# Substitutions in an antibody Fv modelled against a DUF5753 domain-containing protein

The starting design was an antibody Fv directed at a DUF5753 domain-containing protein from Actinospica acidithermotolerans. All structures and effects on binding were computed by structure prediction, and none was measured.

Target sequence: MVHTVRLVGADVSLIRLHRSGSNPSRWRQEHLEVVLDSSDLFAELCGGCGLPMLERIDPYGSLMLSSAEMDQFVTELSGLRQREKARFSGELFDRIEQLARRCSADSDLQLRIDGD

Starting design: VH: QVQLVQSGAEVKKPGASVKVSCKASGYTFLDYAMHWVRQAPGQGLEWMGTIIVNIALTNYAQKFQGRVSMTRDTSTSTVYMELSSLRYEDTAVYYCARAGYRDTGYEISLYISGNMYWGQGTLVTVSS VL: QSVLTQPASVSGSPGQSITISCTGTSSNIGYFDDVSWYQQHPGKAPKLMIYEVSKRPSGVSSRFSGSKSGNTASLTISGLQAEDEADYYCFSPSSNDEYVFGGGTKLTVL

Predicted starting complex, target first:
């Protein structure tokens, strides 16, 4: 039997959450910007990386990270960047880091990471 | 076997803080939300707030705004409720209770479903 | 005083049916369909009996039913048994971005 190796990306979006006015536990998601993981590189590098936050990224699911989690996310992202510098495109990680720093600066923002 | 196991009873002085833990097992921790509910001796149930575990998104009852903090630790599958500036009136049993949520990409919402589980409760006594 | 008003106590004999009311306003019971009911025996955590007004969780006896009309939700227990003796609470979202419990009803089975 032939196995097809399926690579899937992990797209990173900056989200603003808005309260739904009449329901105590409803929030509307506004998608402000997305960084596409077109080459599947980010997803591949995060899988089994040994970094506690980045390992939570599921290429077949979704992960939301709060503004308060961005210091750890940026720290782990920087560590991953350094470890993988031979395979690394600086532009992809620079764009992801830029979204994370915007998220860190505004408690109403979240970072959403969606697999395929 | 879904379980919510809470930390043990605590005795605190007025003005102190307490942090109650609720360790989850038997299910995918990030797929759910957690309500916190308390019950003073001889009294009814009182909703304190909710955390959506995946994104740490909280909604607190206005009565507790500014004194309550709900957090989680994904590495230990544990939700925390911290109540500060404790008063005698805060003497109660504190419960965690699992709730559902939906994420459509456009809206996040909470709901009660038929598979709701409760922790065993944590007695917090505030006395001098 | 609770936002949702329940009778403080109700009683019934084995085999009878009883109904516990939960009266709110158009800002809670009257507006939302995510109304739930909880049973609590002394010293125990609450147990979900009814959700979404009238739905029963798996494992909850069909003797328990729920309904709503206007601003009042109702829990009905038919074929009353000694084990039904407990406190009962209703629970609803409210348009002030909170959830609210009723004050609770002690059911005594005589």
């Amino acid at each position: 039997m032939v196995h097809t190796v399926r690579l899937v990306g992990a797209d990173v979006s900056l989200i603003r959450l808005h309260r739904s006015g009449s329901n105590p536990s409803r929030w509307r998601q506004e998608h402000l910007e997305v960084v596409l993981d077109s080459s599947d590189l980010f997803a591949e590098l995060c899988g089994g990386c040994g970094l506690p936050m980045l390992e939570r990224i599921d290429p077949y699911g979704s992960l939301m990270l709060s503004s308060a989690e961005m210091d750890q996310f940026v720290t782990e992202l920087s560590g991953l960047r350094q470890r993988e510098k031979a395979r690394f495109s600086g532009e992809l990680f620079d764009r992801i880091e830029q979204l994370a720093r915007r998220c860190s600066a505004d408690s109403d923002l979240q970072l959403r990471i969606d697999g395929d | 076997q879904v379980q919510l196991v809470q930390s043990g009873a605590e005795v605190k002085k007025p003005g102190a803080s307490v942090k109650v833990s609720c360790k989850a097992s038997g299910y995918t921790f990030l797929d759910y939300a957690m309500h916190w509910v308390r019950q003073a001796p001889g009294q009814g149930l009182e909703w304190m707030g909710t955390i959506i575990v995946n994104i740490a998104l909280t909604n607190y009852a206005q009565k507790f705004q500014g004194r309550v903090s709900m957090t989680r630790d994904t590495s230990t599958s544990t939700v925390y409720m911290e109540l500060s500036s404790l008063r005698y009136e805060d003497t109660a049993v504190y419960y965690c209770a699992r709730a559902g949520y939906r994420d459509t990409g456009y809206e996040i919402s909470l709901y009660i479903s038929g598979n709701m589980y409760w922790g065993q409760g944590t007695l917090v006594t505030v006395s001098s | 005083q609770s936002v949702l008003t329940q009778p403080a106590s109700v009683s019934g004999s084995p085999g009878q049916s009883i109904t516990i009311s939960c009266t709110g306003t158009s800002s809670n019971i009257g507006y939302f369909d995510d109304v739930s009911w909880y049973q609590q025996h002394p010293g125990k955590a609450p147990k979900l009996m009814i959700y979404e007004v009238s739905k029963r969780p798996s494992g909850v006896s069909s003797r328990f039913s729920g309904s709503k009309s206007g601003n009042t939700a109702s829990l009905t227990i038919s074929g009353l048994q000694a084990e039904d003796e407990a406190d009962y609470y209703c629970f609803s979202p409210s348009s002030n971005d909170e959830y609210v419990f009723g004050g609770g009803t002690k059911l005594t089975v005589l």

Binder residues carry the prefix H: (heavy chain) or L: (light chain), and unprefixed residues belong to the target. Numbering is sequential along each chain.

CDR-H3 lay along a target strand, with H:Tyr106, H:Ile108 and H:Leu110 pairing backbone to backbone with Gln29, Trp27 and the adjoining Ser25. CDR-H2 covered Leu17, Trp27 and Met64, while the light chain met the loop from Arg19 to Ser25. Acidic binder residues formed salt bridges with Arg19, Arg26 and Arg112, and framework H:Arg72 formed one with Glu69.

## Trial 1: L:S95T

The L:S95T variant was predicted to bind about as well as the starting design. In CDR-L3, serine had grazed Gly21 and Ser22, whereas the threonine variant made a backbone hydrogen bond with Ser22. This peripheral bond apparently added little, and the substitution was not kept.

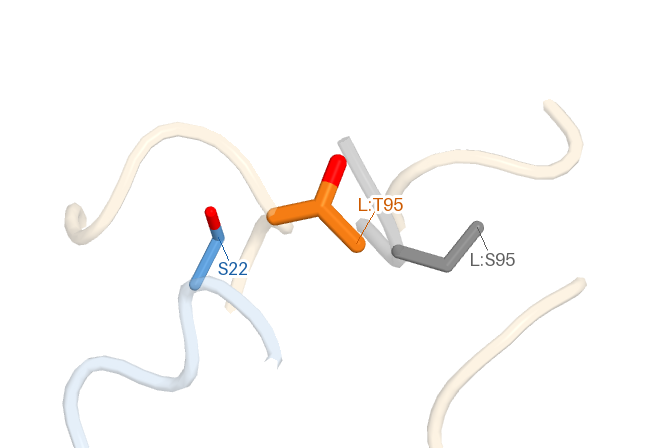
L:S95T beside Ser22, with the old side chain in gray, the new one in orange and target residues in blue. In every panel, a dashed line is a polar contact in that particular model; the description keeps to bonds found in a majority of the models.

## Trial 2: H:D103S/E107L

With H:D103S/E107L, the modelled interaction lost much of its strength. In CDR-H3, H:Asp103 had bonded to Gln29 and Arg112, and H:Glu107 had packed against Arg26 in a salt bridge. The variant lacked both charges and could not be placed reliably, leaving the share of each substitution unresolved.

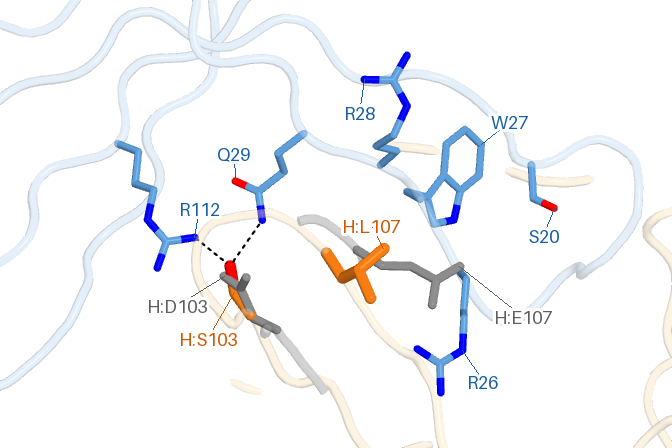
H:D103S/E107L near Arg26, Gln29 and Arg112.

## Trial 3: H:D103G

H:D103G alone produced far looser predicted binding, again without a dependable pose. Glycine could supply neither the hydrogen bond to Gln29 nor the salt bridge to Arg112. The aspartate therefore seemed to be an anchor, although added loop flexibility may also have mattered.

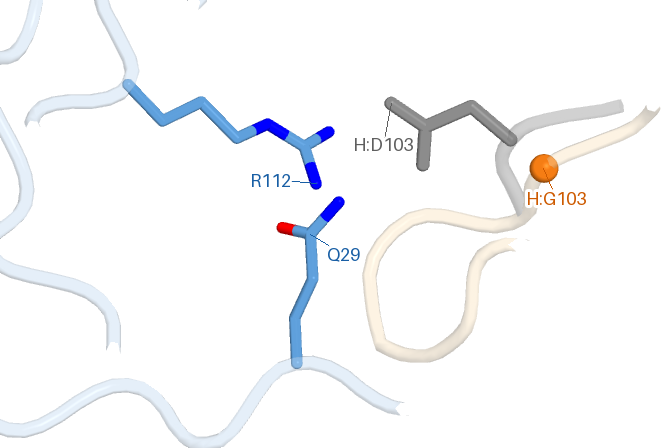
H:D103G with Gln29 and Arg112.

## Trial 4: L:F32D

L:F32D had no net effect on computed binding and was not retained. The CDR-L1 phenylalanine had rested against Asn23, which aspartate only brushed. Neighboring L:Tyr31 took up that packing, perhaps compensating for the lost ring.

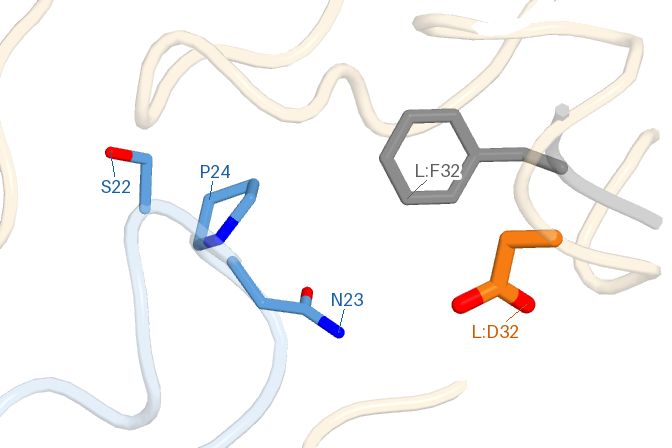
L:F32D beside Ser22, Asn23 and Pro24.

## Trial 5: H:N54M

H:N54M yielded a tighter predicted binder and was carried forward. The CDR-H2 asparagine had made only glancing contact with Arg56, Ser62, Leu63 and Met64. Methionine packed against Leu63 and Met64, suggesting that a long, flexible, nonpolar side chain suited this strand surface better than a short amide.

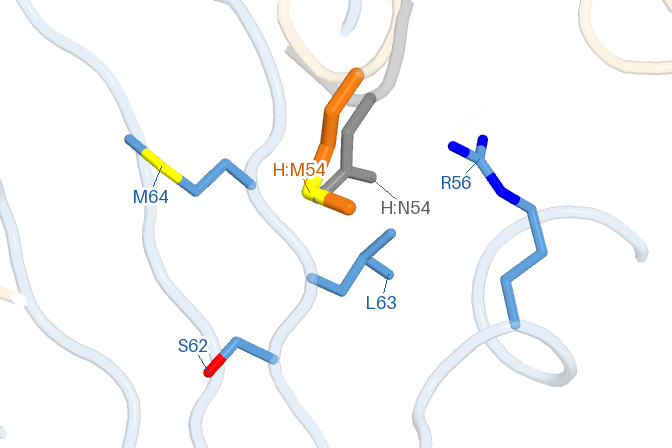
H:N54M with Arg56, Ser62, Leu63 and Met64.

## Trial 6: H:I108S

The H:I108S variant was expected to lose much of the affinity of the best design so far. Isoleucine had paired with the Trp27 backbone and packed against Trp27 and Gln29, whereas the variant had no trustworthy pose. Serine retains the backbone groups, so the likely deficit was nonpolar bulk, possibly along with isoleucine's preference for strands.

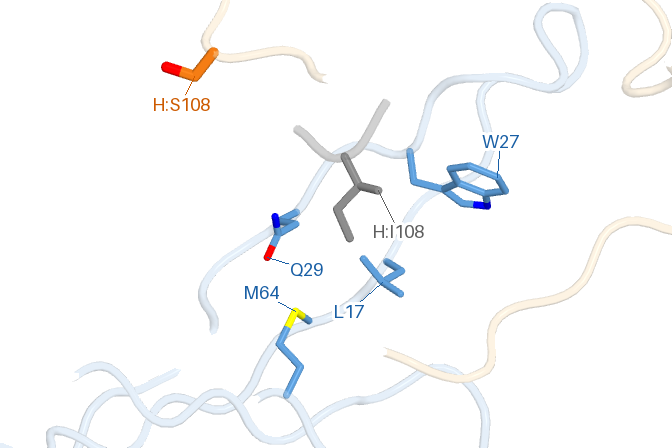
H:I108S laid onto the earlier design's pose, with Leu17, Trp27, Gln29 and Met64.

## Trial 7: H:I108T/L110I

The H:I108T/L110I variant was predicted to bind far less avidly than the best design so far, and its placement was uncertain. Both original residues had combined backbone pairing with packing on Trp27, and H:Leu110 also covered Ser25. Threonine is branched like isoleucine but smaller and more polar, while isoleucine shifts leucine's branch toward the backbone. Either change could have disturbed the fit.

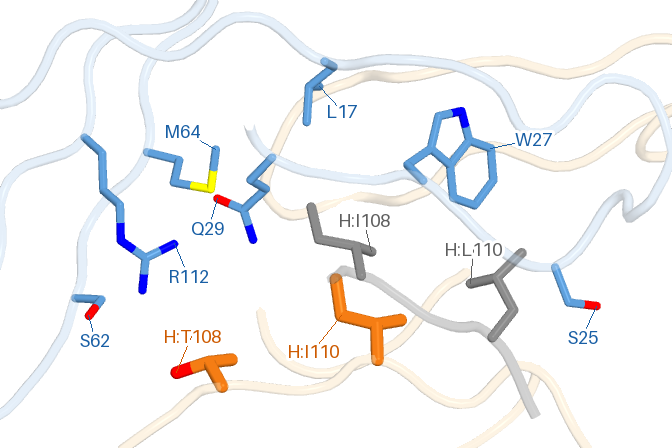
H:I108T/L110I laid onto the earlier design's pose, around Ser25, Trp27 and Gln29.

## Trial 8: L:E98Q

With L:E98Q, the modelled interaction kept the strength of the best design so far, which remained unchanged. Glutamate and glutamine both only skimmed Pro24 from CDR-L3, so the charge appeared dispensable. L:Asp97 gained packing on Pro24, and framework H:Thr74 lost its packing on Arg56.

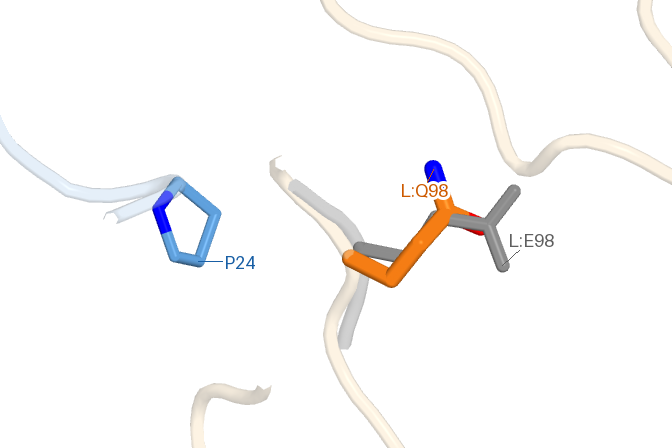
L:E98Q beside Pro24.

## Trial 9: H:I52Y/I55T

H:I52Y/I55T produced much looser computed binding than the best design so far. In CDR-H2, H:Ile52 had packed on Trp27, and H:Ile55 on Met64 and Gln110. No reliable pose emerged for the variant. Tyrosine may have crowded Trp27, or threonine may have covered Met64 poorly.

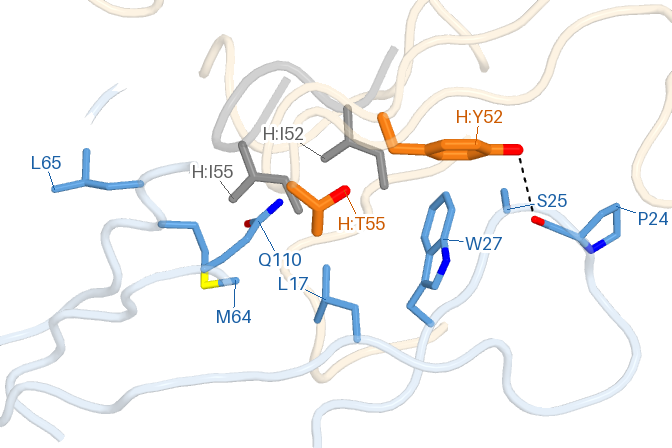
H:I52Y/I55T near Trp27, Met64 and Gln110.

## Trial 10: H:L110F/L:D97E

H:L110F/L:D97E impaired predicted binding. Phenylalanine preserved leucine's backbone bond to Ser25 and its packing on Ser25 and Trp27. In CDR-L3, glutamate kept the Arg19 salt bridge but gave up aspartate's packing on Gly21, and H:Thr74 lost contact with Arg56. These modest differences did not clearly explain the decline.

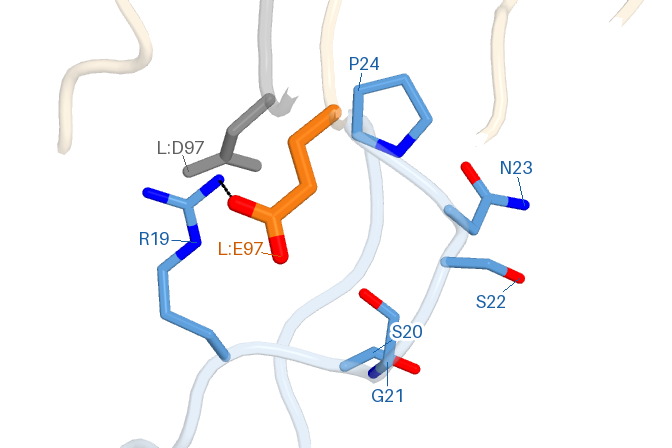
L:D97E beside the target loop from Arg19 to Pro24.

## Trial 11: L:E98R

L:E98R yielded a binder predicted to match the best design so far and was not adopted. Arginine packed on Pro24 more fully than glutamate but brought a like charge near Arg19. The L:Asp97 salt bridge disappeared, as did packing by L:Pro93 and H:Thr74. Meanwhile, L:Phe32 packed on Pro24, and H:Asn59 and L:Ser95 bonded to the backbones of Pro24 and Ser22, respectively. Gains and losses may have cancelled.

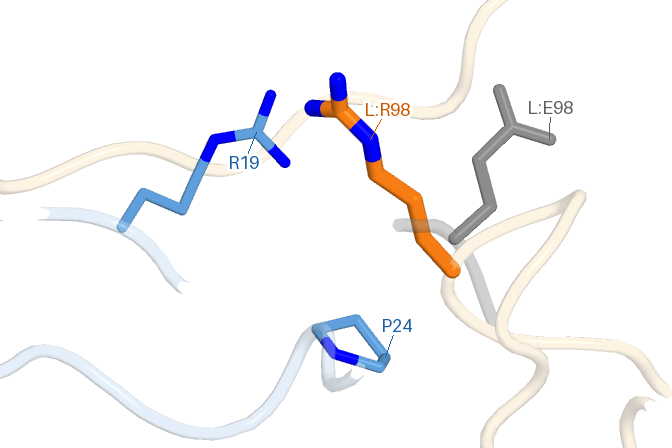
L:E98R with Arg19 and Pro24.

## Trial 12: H:E107D

The H:E107D variant was expected to keep the affinity of the best design so far and was set aside. The shorter aspartate lost glutamate's packing and salt bridge with Arg26, merely grazing Trp27, Arg28 and Gln29. That bridge thus appeared nonessential, as did the H:Thr74 contact with Arg56, which lapsed again.

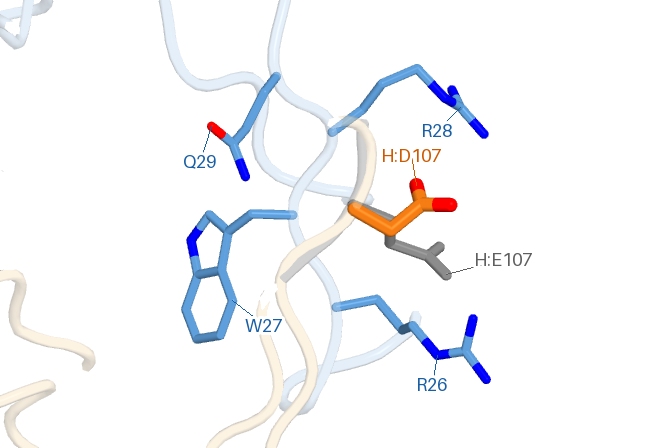
H:E107D beside Arg26, Trp27, Arg28 and Gln29.

## Trial 13: H:I55F/D103A

The H:I55F/D103A variant was predicted to bind far less avidly than the best design so far and could not be positioned with confidence. A bulky ring replaced the isoleucine that had met Met64 and Gln110, while alanine removed the carboxylate serving Gln29 and Arg112. Given trial 3, losing the aspartate might have sufficed, so phenylalanine could not be judged separately.

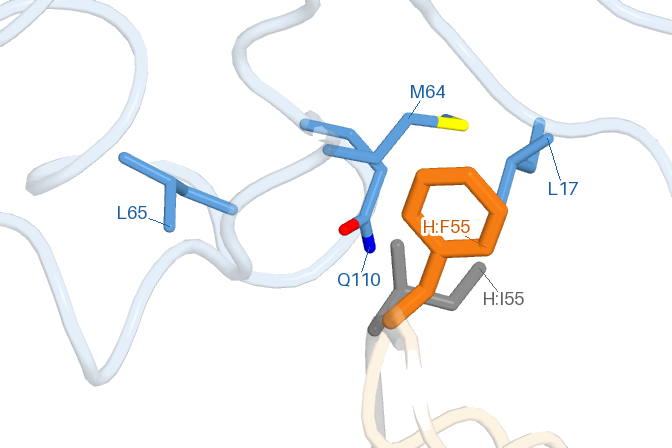
H:I55F laid onto the earlier design's pose, with Leu17, Met64, Leu65 and Gln110.

## Trial 14: L:F32M/Y99L

With L:F32M/Y99L, the modelled interaction lost strength against the best design so far. Methionine did not maintain phenylalanine's contact with Asn23. In CDR-L3, leucine lost tyrosine's packing on Pro24 and hydrogen bond to Ser25, which it now only brushed. L:Pro93 and H:Thr74 also lost packing, while H:Ile55, H:Asn59 and H:Tyr106 gained it on Leu65, Trp27 and His31, respectively. Because L:Phe32 had tolerated aspartate, the missing tyrosine was the likelier cause, though it was not tested alone.

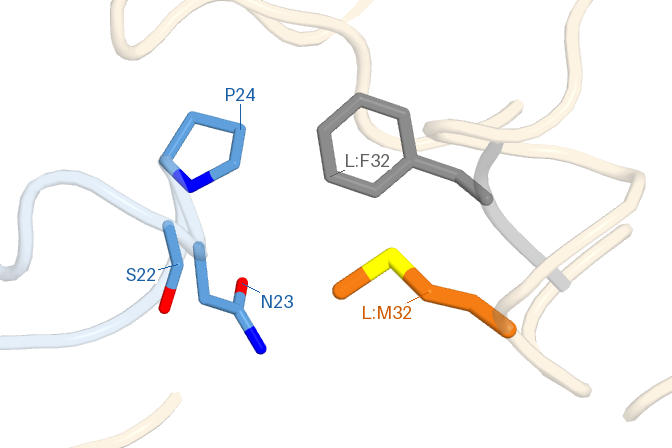
L:F32M beside Ser22, Asn23 and Pro24.

## Trial 15: H:L57F

H:L57F produced predicted binding equivalent to the best design so far and was not kept. The CDR-H2 leucine had packed on Trp27, and phenylalanine also reached Leu17 and Arg19, while H:Thr74 lost its contact. The site evidently had room for a ring, but the broader coverage brought no clear benefit.

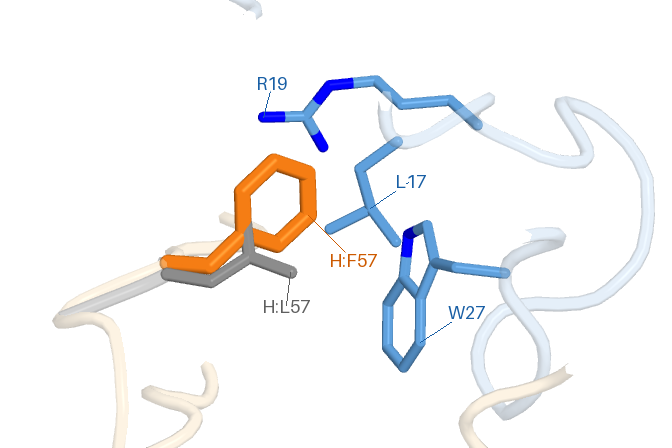
H:L57F with Leu17, Arg19 and Trp27.

## Trial 16: H:M54A

H:M54A impaired computed binding. Alanine scarcely reached Met64, where methionine had packed on both Leu63 and Met64, and the H:Thr74 contact was again absent. Together with trial 5, this suggested that the position needed reach as well as nonpolar character.

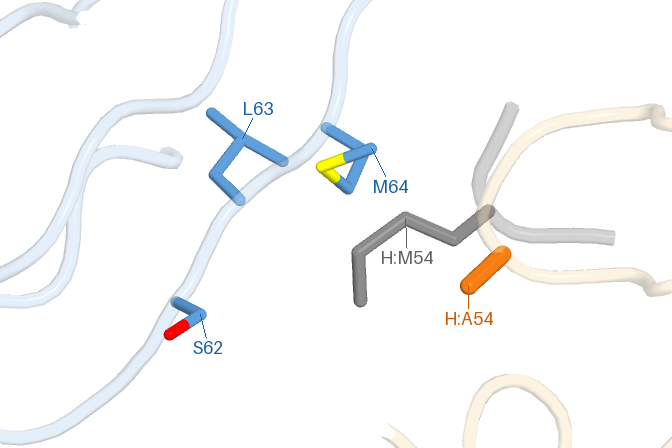
H:M54A with Ser62, Leu63 and Met64.

## Trial 17: H:S109T/G114E

H:S109T/G114E yielded a tighter predicted binder than the best design so far and was carried forward. In CDR-H3, threonine grazed Ser25 and Arg26 as serine had, and neither glycine nor glutamate at H:114 held a steady target contact. L:Tyr99 gained a hydrogen bond to the Pro24 backbone, while H:Met54 lost packing on Leu63 and H:Thr74 on Arg56. The contacts did not readily explain the gain. Threonine's strand preference or the replacement of a flexible glycine might have steadied the loop, but neither was isolated.

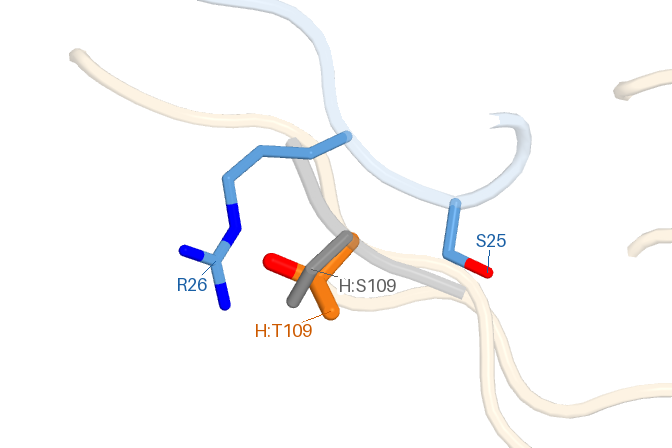
H:S109T beside Ser25 and Arg26.

## The final design and the target's preferences

The best design overall carried H:N54M/S109T/G114E. Its predicted binding was far better than that of the start, with moderate confidence in the modelled interface.

Final design: VH: QVQLVQSGAEVKKPGASVKVSCKASGYTFLDYAMHWVRQAPGQGLEWMGTIIVMIALTNYAQKFQGRVSMTRDTSTSTVYMELSSLRYEDTAVYYCARAGYRDTGYEITLYISENMYWGQGTLVTVSS VL: QSVLTQPASVSGSPGQSITISCTGTSSNIGYFDDVSWYQQHPGKAPKLMIYEVSKRPSGVSSRFSGSKSGNTASLTISGLQAEDEADYYCFSPSSNDEYVFGGGTKLTVL

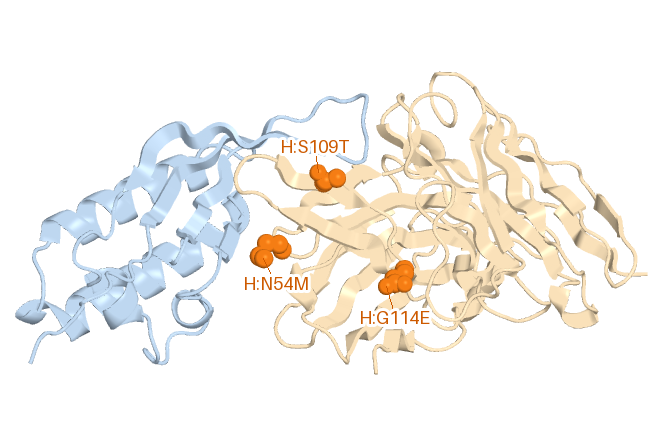
The whole final complex, with the target in pale blue, the binder in pale orange and side chains differing from the start as orange spheres.

The predictions favored a CDR-H3 paired along Ser25 to Gln29, with aspartate at H:103 facing Gln29 and Arg112, and isoleucine at H:108 against Trp27. They also favored methionine at H:54 reaching Met64, and H:Thr109 together with H:Glu114. Evidence from paired substitutions more tentatively supported keeping aliphatic residues at H:52, H:55 and H:110 around Trp27 and Met64, and tyrosine at L:99 against Pro24 and Ser25.

The substitutions tried singly at H:57, H:107, L:32, L:95 and L:98 made little predicted difference. The changes the predictions most disfavored were those that removed the H:103 carboxylate, put a small polar residue at H:108, or replaced H:Ile52 and H:Ile55 together with tyrosine and threonine.